Mutational analysis of a minibinder against a HutD/Ves family protein

The target was a HutD/Ves family protein from Microbacterium.

Target sequence: MRLLARSGRSVAPWRNGGGQTSEIAVAPAASANREFDWRLSIARIDRDGDFSAYPGVDRLLMPLSEGGLELLVDGVRRSIPRFDVIRFPGEADVSAAGVTAPSLDLNVMVNREFGTASLACQVVERVHLVGGRSGEVTAIIALDGDLRVSGERLEREDAVLSDEAETIEVTGAGRIAIARVRPA

Starting binder sequence: ESLVEFLLDEVEFVFLLNQDPELAARAYERALRNNPGWFSEEDAEEFARRAEQFLRDRGHDVVLPRR

Backbone model:
């Protein structure tokens, strides 16, 4: 497994000035006909505005900030509580709505031809064991609380990445996000 | 390859590693809640039935929500 600290990330402001994206990890596309196979990122949304479209991509989004996030998805208002997940196609017309303060969200994107992704929050109350599998990507993202992986402290938004068959021990008290990517 | 298979594997992982049927049931419920509109009624029933059977085979008789 690899530690991917928040402090080591590239941060890209959005062209419209309405936010920024911090990339946790990306799998470059194996095929020239797509931008990436999968991507894991944290975005900060500073005001209402449109999301970029990603044809051929499935997206999962988890709000990380108090109050959650409101989205318009193809004209339908969706209210997503903190640490809940919305799954939507990258072709959808999506915008943030009702933003009154900077809002962080965790994003998992996977090209539909490459595979499938999942994202969920889990609570750690002393010890929580997370399984990795060979040939699948597993990411653990620290969300809140006081957490360690294999004895090393995780700060909020730090991630651990694995693509091996292994047991990852998370200790302490807090919440983690677990993201998985399974190739087709 | 189906979403049901993928999410069921997660529920099984949570149980097998942590030996905690309540934790596995919570993982199941999050998987269901986090994917609204991505399950047909048939897929939701299959997901619940297979998760219940997995836990029952391991000594835990639970009833899981389908919605």

All structures and changes in binding were computed from modelled complexes, and none was measured.

Variant 1, N18T+R30Q+W38Y, was predicted to be very harmful relative to the starting binder, which served as the template (the best design so far). In the template, binder N18, R30 and W38 hydrogen-bonded to the target backbone at L129, C121 and R87, respectively. The variant could not be placed reliably, so the responsible mutation was unclear.

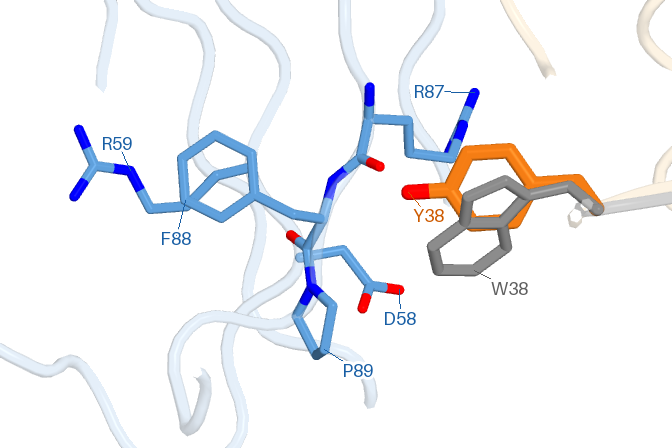
W38Y overlaid on the template pose near target R87, F88 and P89, with the old side chain gray, the new one orange and target residues blue. The close-ups each come from a single predicted structure, whose polar contacts are dashed; the discussion ignores those that don't recur across predictions.

Variant 2 carried F6M+L7M+E10L and was predicted to be highly harmful. In binder helix 1, F6 had rested against target T116, A117, S118, R180 and R182, E10 had formed a salt bridge with target R180, and L7 had only grazed the surface. No dependable binding mode emerged, but losing the ring or the charge could explain the result.

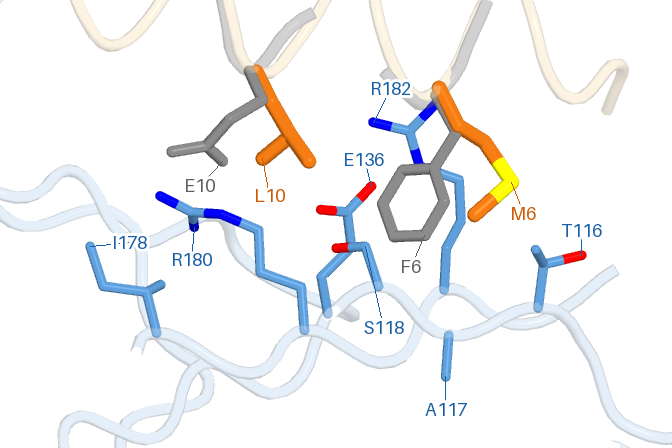
F6M and E10L superimposed on the template pose beside target S118, R180 and R182.

For variant 3, E10L+F13Y+N34H, the prediction was strongly harmful. It removed the same carboxylate and altered binder F13, which lay against target G131, R133 and R180, and binder N34, which touched target V85. Its placement was uncertain, although the recurrence of E10L cast suspicion on the lost salt bridge.

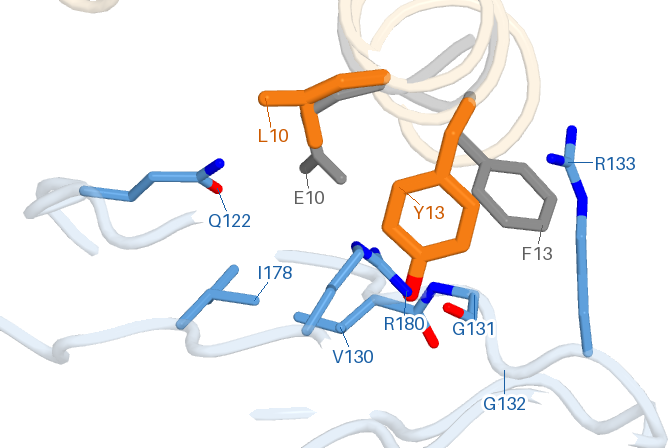
F13Y and E10L overlaid on the template pose near target G131, R133 and R180.

Variant 4, F13Q+E42A, was predicted to be helpful and became the template. Glutamine kept the contact with target G131 and added hydrogen bonds to its backbone and to target R180, which phenylalanine cannot make. Binder D9 also exchanged packing against target R133 for a backbone-mediated hydrogen bond. Binder position 42, in helix 3, had no persistent target contact, so a better polar match at position 13 was the likelier explanation, though it was not isolated.

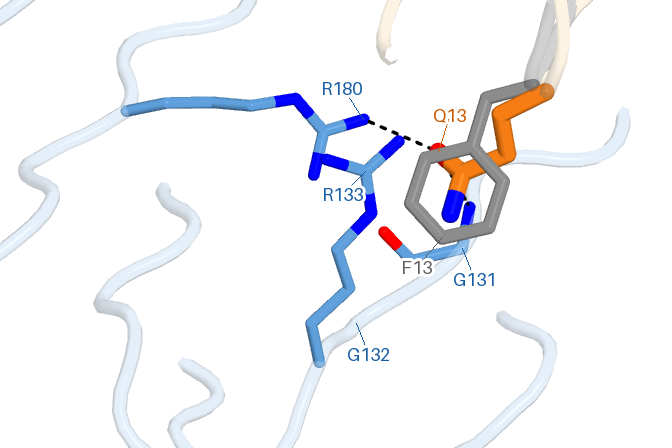
F13Q with target G131, G132, R133 and R180.

In variant 5, Q13T+N35E+W38F was predicted to be harmful. The shorter threonine scarcely reached target G131 and lacked the glutamine's hydrogen bonds. Phenylalanine in the binder loop, having no indole NH, lost the bond to the target R87 backbone, and it no longer touched target P89. Binder R30 also lost its bond to target C121. Binder E35 formed a salt bridge with target R87 in place of a hydrogen bond, apparently without offsetting these losses.

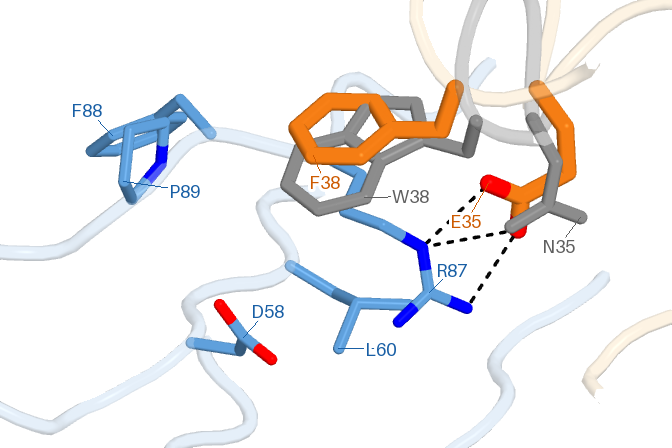
W38F and N35E beside target R87, F88 and P89.

Variant 6 combined F6N+R30E, with a very harmful predicted effect. The small, polar asparagine only brushed the patch that the ring had covered. In helix 2, reversing the charge of binder R30 removed its salt bridge with target D84 and its bond to the target C121 backbone. Nearby contacts rearranged, including a new salt bridge from binder R26 to target E125, but evidently did not compensate.

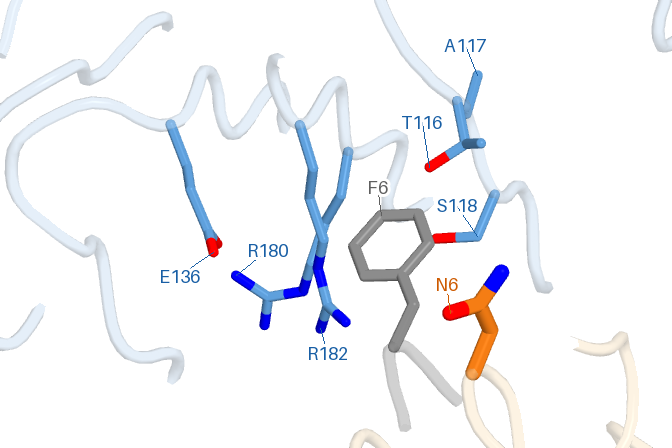
F6N facing target T116, A117, S118, R180 and R182.

Variant 7, V4M+L16E+D43E, was predicted to be helpful and was adopted as the template. None of these positions contacted the target consistently, before or after mutation. Elsewhere, binder L3 came to rest on target R87 and binder E10 gained a hydrogen bond to target S118, while binder D9 lost its backbone-mediated bond. The binder may have settled differently, but the contacts gave no direct explanation.

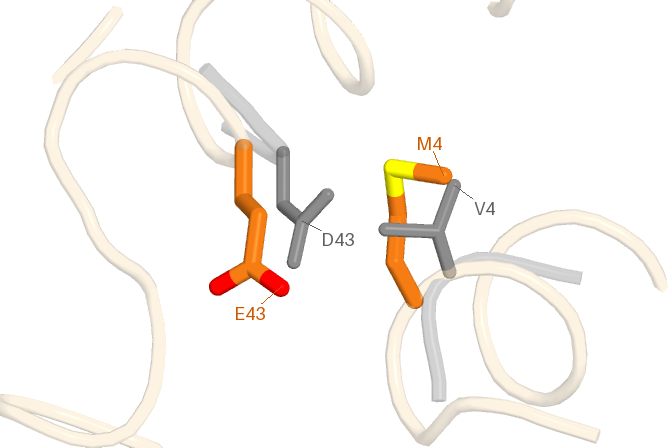
V4M and D43E, with no target residue near enough to be drawn.

The mutations of variant 8, N18T+L23Y, were predicted to be severely harmful. Binder N18 had bonded to the backbone of target L129, and binder L23 had leaned on target H128. Threonine may have been too short or tyrosine too bulky, but the modelled complex was too uncertain to tell.

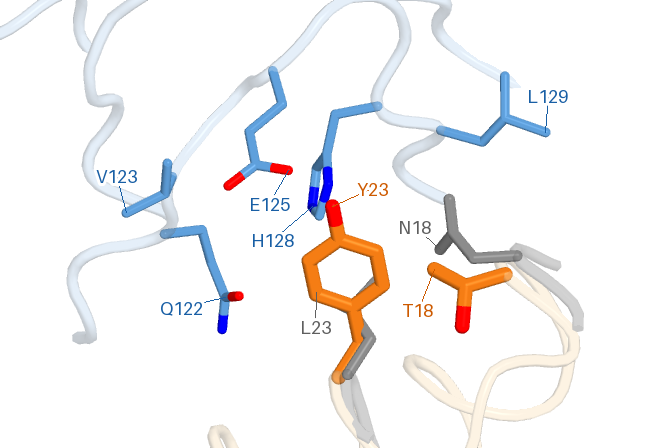
N18T and L23Y near target Q122, H128 and L129.

Variant 9, E10A+L23M, was also predicted to be very harmful, and it yielded no reliable complex. Alanine cannot reproduce the glutamate's bonds to target S118 and R180. This again suggested a need for an acid at binder position 10, although the methionine introduced opposite target H128 could have contributed.

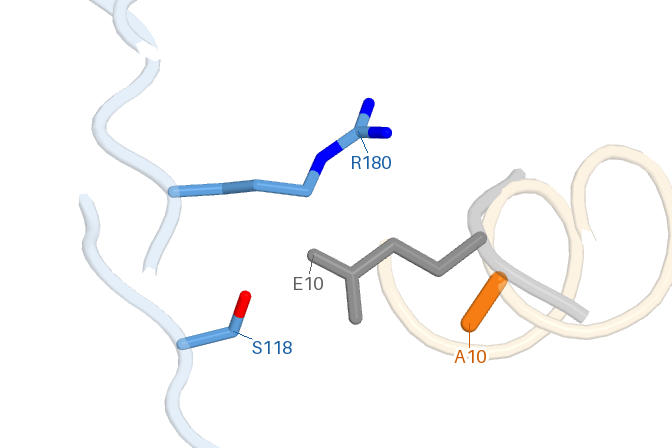
E10A overlaid on the template pose with target S118 and R180.

With L17K+W38F, variant 10 was predicted to be strongly harmful. Lysine put a charge where binder L17 had made hydrophobic contact with target L129 and V130, and phenylalanine removed the donor to the target R87 backbone. Either could have mattered, and the binding orientation remained unresolved.

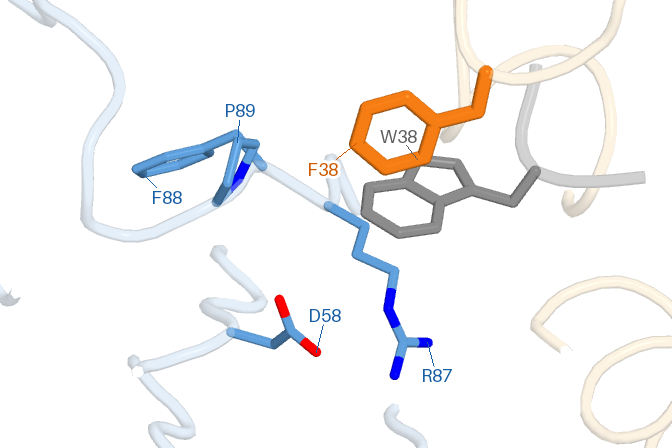
W38F near target D58, R87, F88 and P89.

Variant 11, Q13L+L23E+W38F, had a harmful predicted effect. Binder L13 touched target G131 and R133 without hydrogen bonding, and binder F38 retained only packing against target R87. Binder position 23 traded its contact with target H128 for a hydrogen bond to target Q122. Binder D9 and E10 also lost their links to target R133 and S118, respectively, suggesting a wider loosening of the polar network along helix 1.

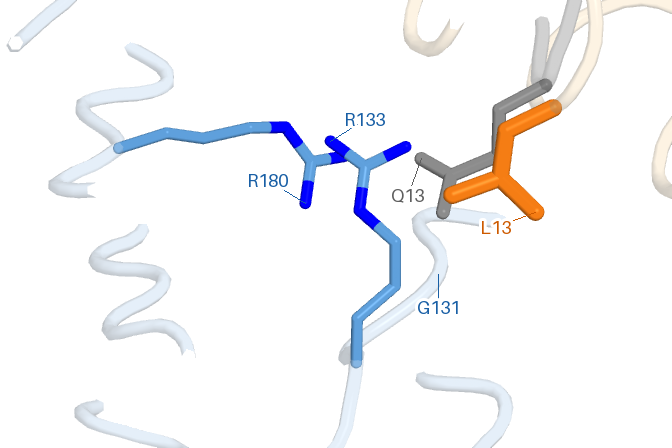
Q13L with target G131, R133 and R180.

In variant 12, L23D+R30N+W38F was predicted to be harmful. Binder D23 hardly reached target H128, and binder F38 made no lasting target contact. Binder N30 preserved the bond to the target C121 backbone but lost the arginine's packing there and its bond to target Q122, plausibly because it is shorter.

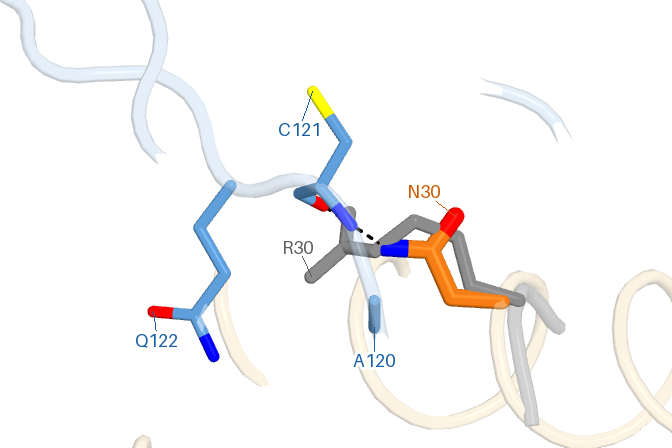
R30N beside target A120, C121 and Q122.

Variant 13, Q13F+W38F, was predicted to be highly harmful. Both phenylalanines still touched the target, but neither could bond to its backbone as Q13 had at target G131 and W38 at target R87. Packing of binder F6 against target R180 and of binder R30 against target C121 also disappeared. Nonpolar contact alone seemed a poor substitute for the hydrogen bonds.

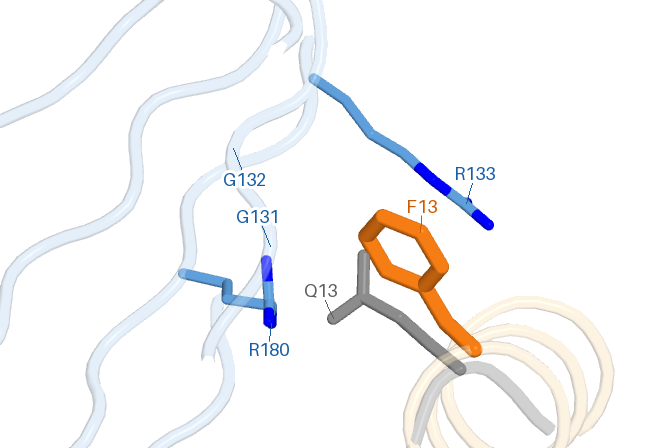
Q13F with target G131, G132, R133 and R180.

For variant 14, L3K+L17Y, the predicted effect was very harmful. Lysine placed a positive charge where leucine had touched target R87, inviting repulsion, while tyrosine may have fitted poorly against target L129 and V130. No trustworthy placement was available to check either idea.

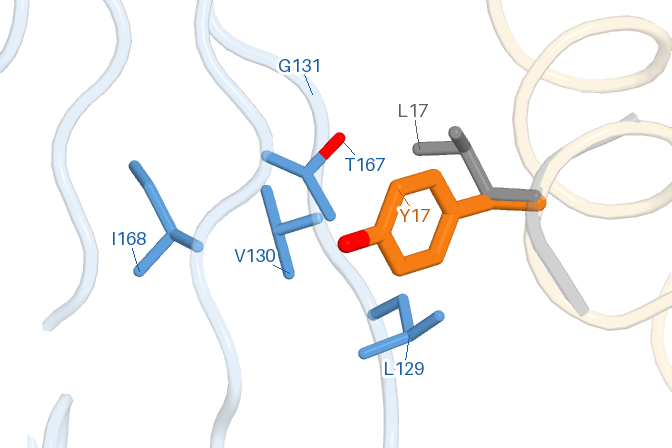
L17Y superimposed on the template pose near target L129, V130 and T167.

Variant 15, P36E+F39L, was predicted to be helpful and became the template. Both mutations lay in the binder loop that carries W38. Proline had only skimmed target R78, and neither the glutamate nor either residue at position 39 engaged the target steadily. A change in the loop's conformational preferences was possible, but the contacts did not explain the gain.

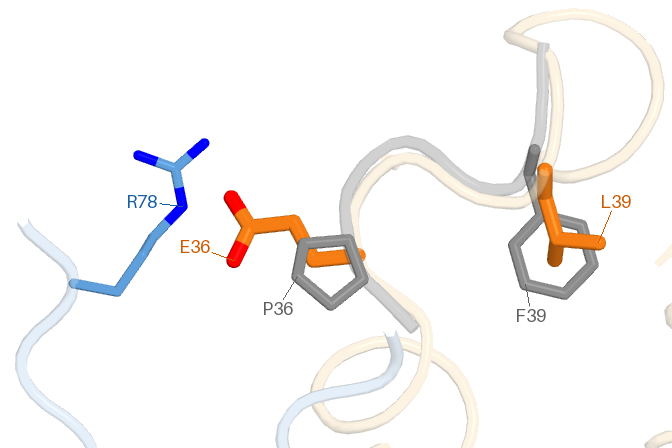
P36E and F39L with target R78.

Variant 16 carried E10D+W38Y and was predicted to be harmless but no improvement, so the template was retained. Aspartate kept the bonds to target S118 and R180 and added a salt bridge with target R133. Tyrosine lost contact with target F88 and P89 but, unlike phenylalanine, still bonded to the target R87 backbone. Preserving the acid and the donor appeared sufficient, which hinted that N18T or R30Q had mattered more than W38Y in variant 1.

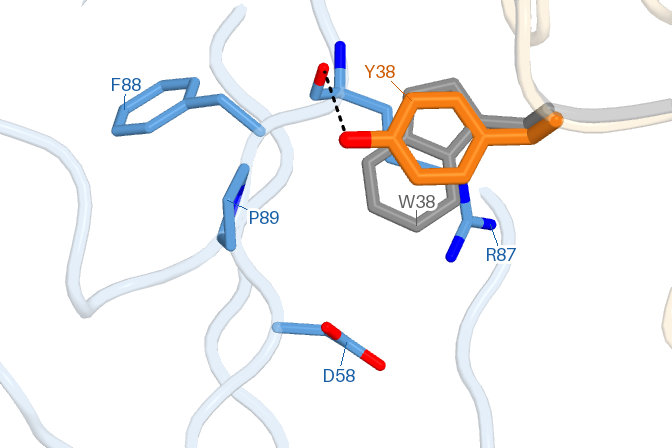
W38Y beside target D58, R87, F88 and P89.

In variant 17, L3M+F6Y was predicted to be severely harmful, and the complex was poorly defined. The site of binder F6, between target T116–S118 and target R180 and R182, may not accommodate an added hydroxyl. An effect of methionine next to target R87 could not be excluded.

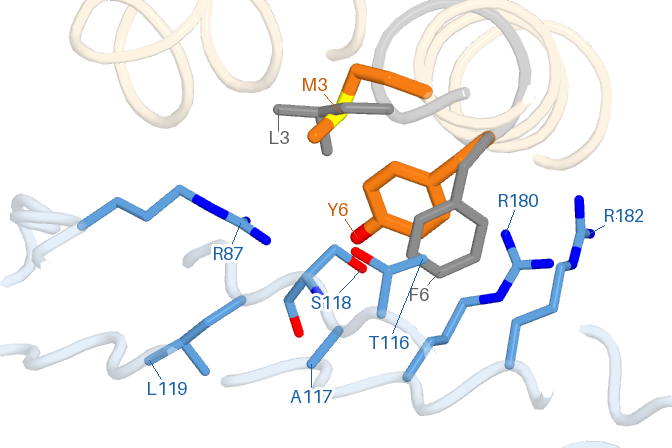
F6Y and L3M overlaid on the template pose near target R87, S118, R180 and R182.

Variant 18, L23T+R30I, was predicted to be very harmful. Isoleucine cannot make the arginine's hydrogen bonds to target C121 and Q122, and threonine offers target H128 less nonpolar surface than leucine. Both are also β-branched and may have destabilized helix 2, although no reliable complex was obtained.

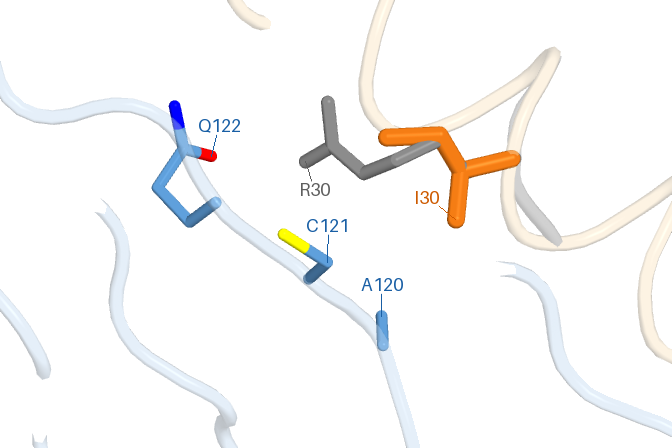
R30I superimposed on the template pose with target A120, C121 and Q122.

The best design overall was variant 15, which carried V4M+F13Q+L16E+P36E+F39L+E42A+D43E relative to the start. Its interface was modelled with confidence, and it was predicted to bind far better than the starting binder.

Final binder sequence: ESLMEFLLDEVEQVFELNQDPELAARAYERALRNNEGWLSEAEAEEFARRAEQFLRDRGHDVVLPRR

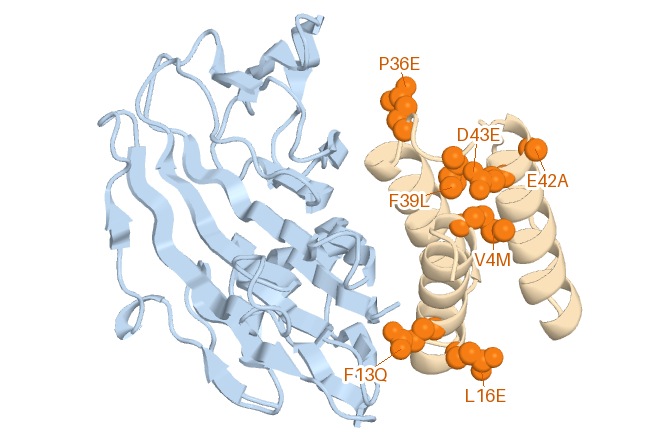
The final complex, with the target pale blue, the binder pale orange and side chains that differ from the start as orange spheres.

Because mutations were always combined, preferences at single positions remained inferences. Along binder helix 1, the predictions favored phenylalanine at 6 against target T116–S118, an acid at 10 facing target R180, and glutamine at 13 bonding to the target G131 backbone. They also favored leucine at binder positions 3 and 17, against target R87 and L129–V130, respectively, and at 23 in helix 2, against target H128. Binder D9, which was never mutated, paired with target R133 and R182.

Side chains that hydrogen-bond to the backbone of the target's strands were a recurring preference: asparagine at binder position 18 for target L129, arginine at 30 for target C121, and tryptophan or tyrosine at 38 for target R87, supported by binder N34 and N35. The predictions disfavored combinations that removed these donors, neutralized position 10, replaced F6, or put charged or bulky residues in place of the contacting leucines. Apart from F13Q, every retained mutation lay at a position without sustained target contact, so the predictions favored conserving the interface chemistry while varying the residues around it.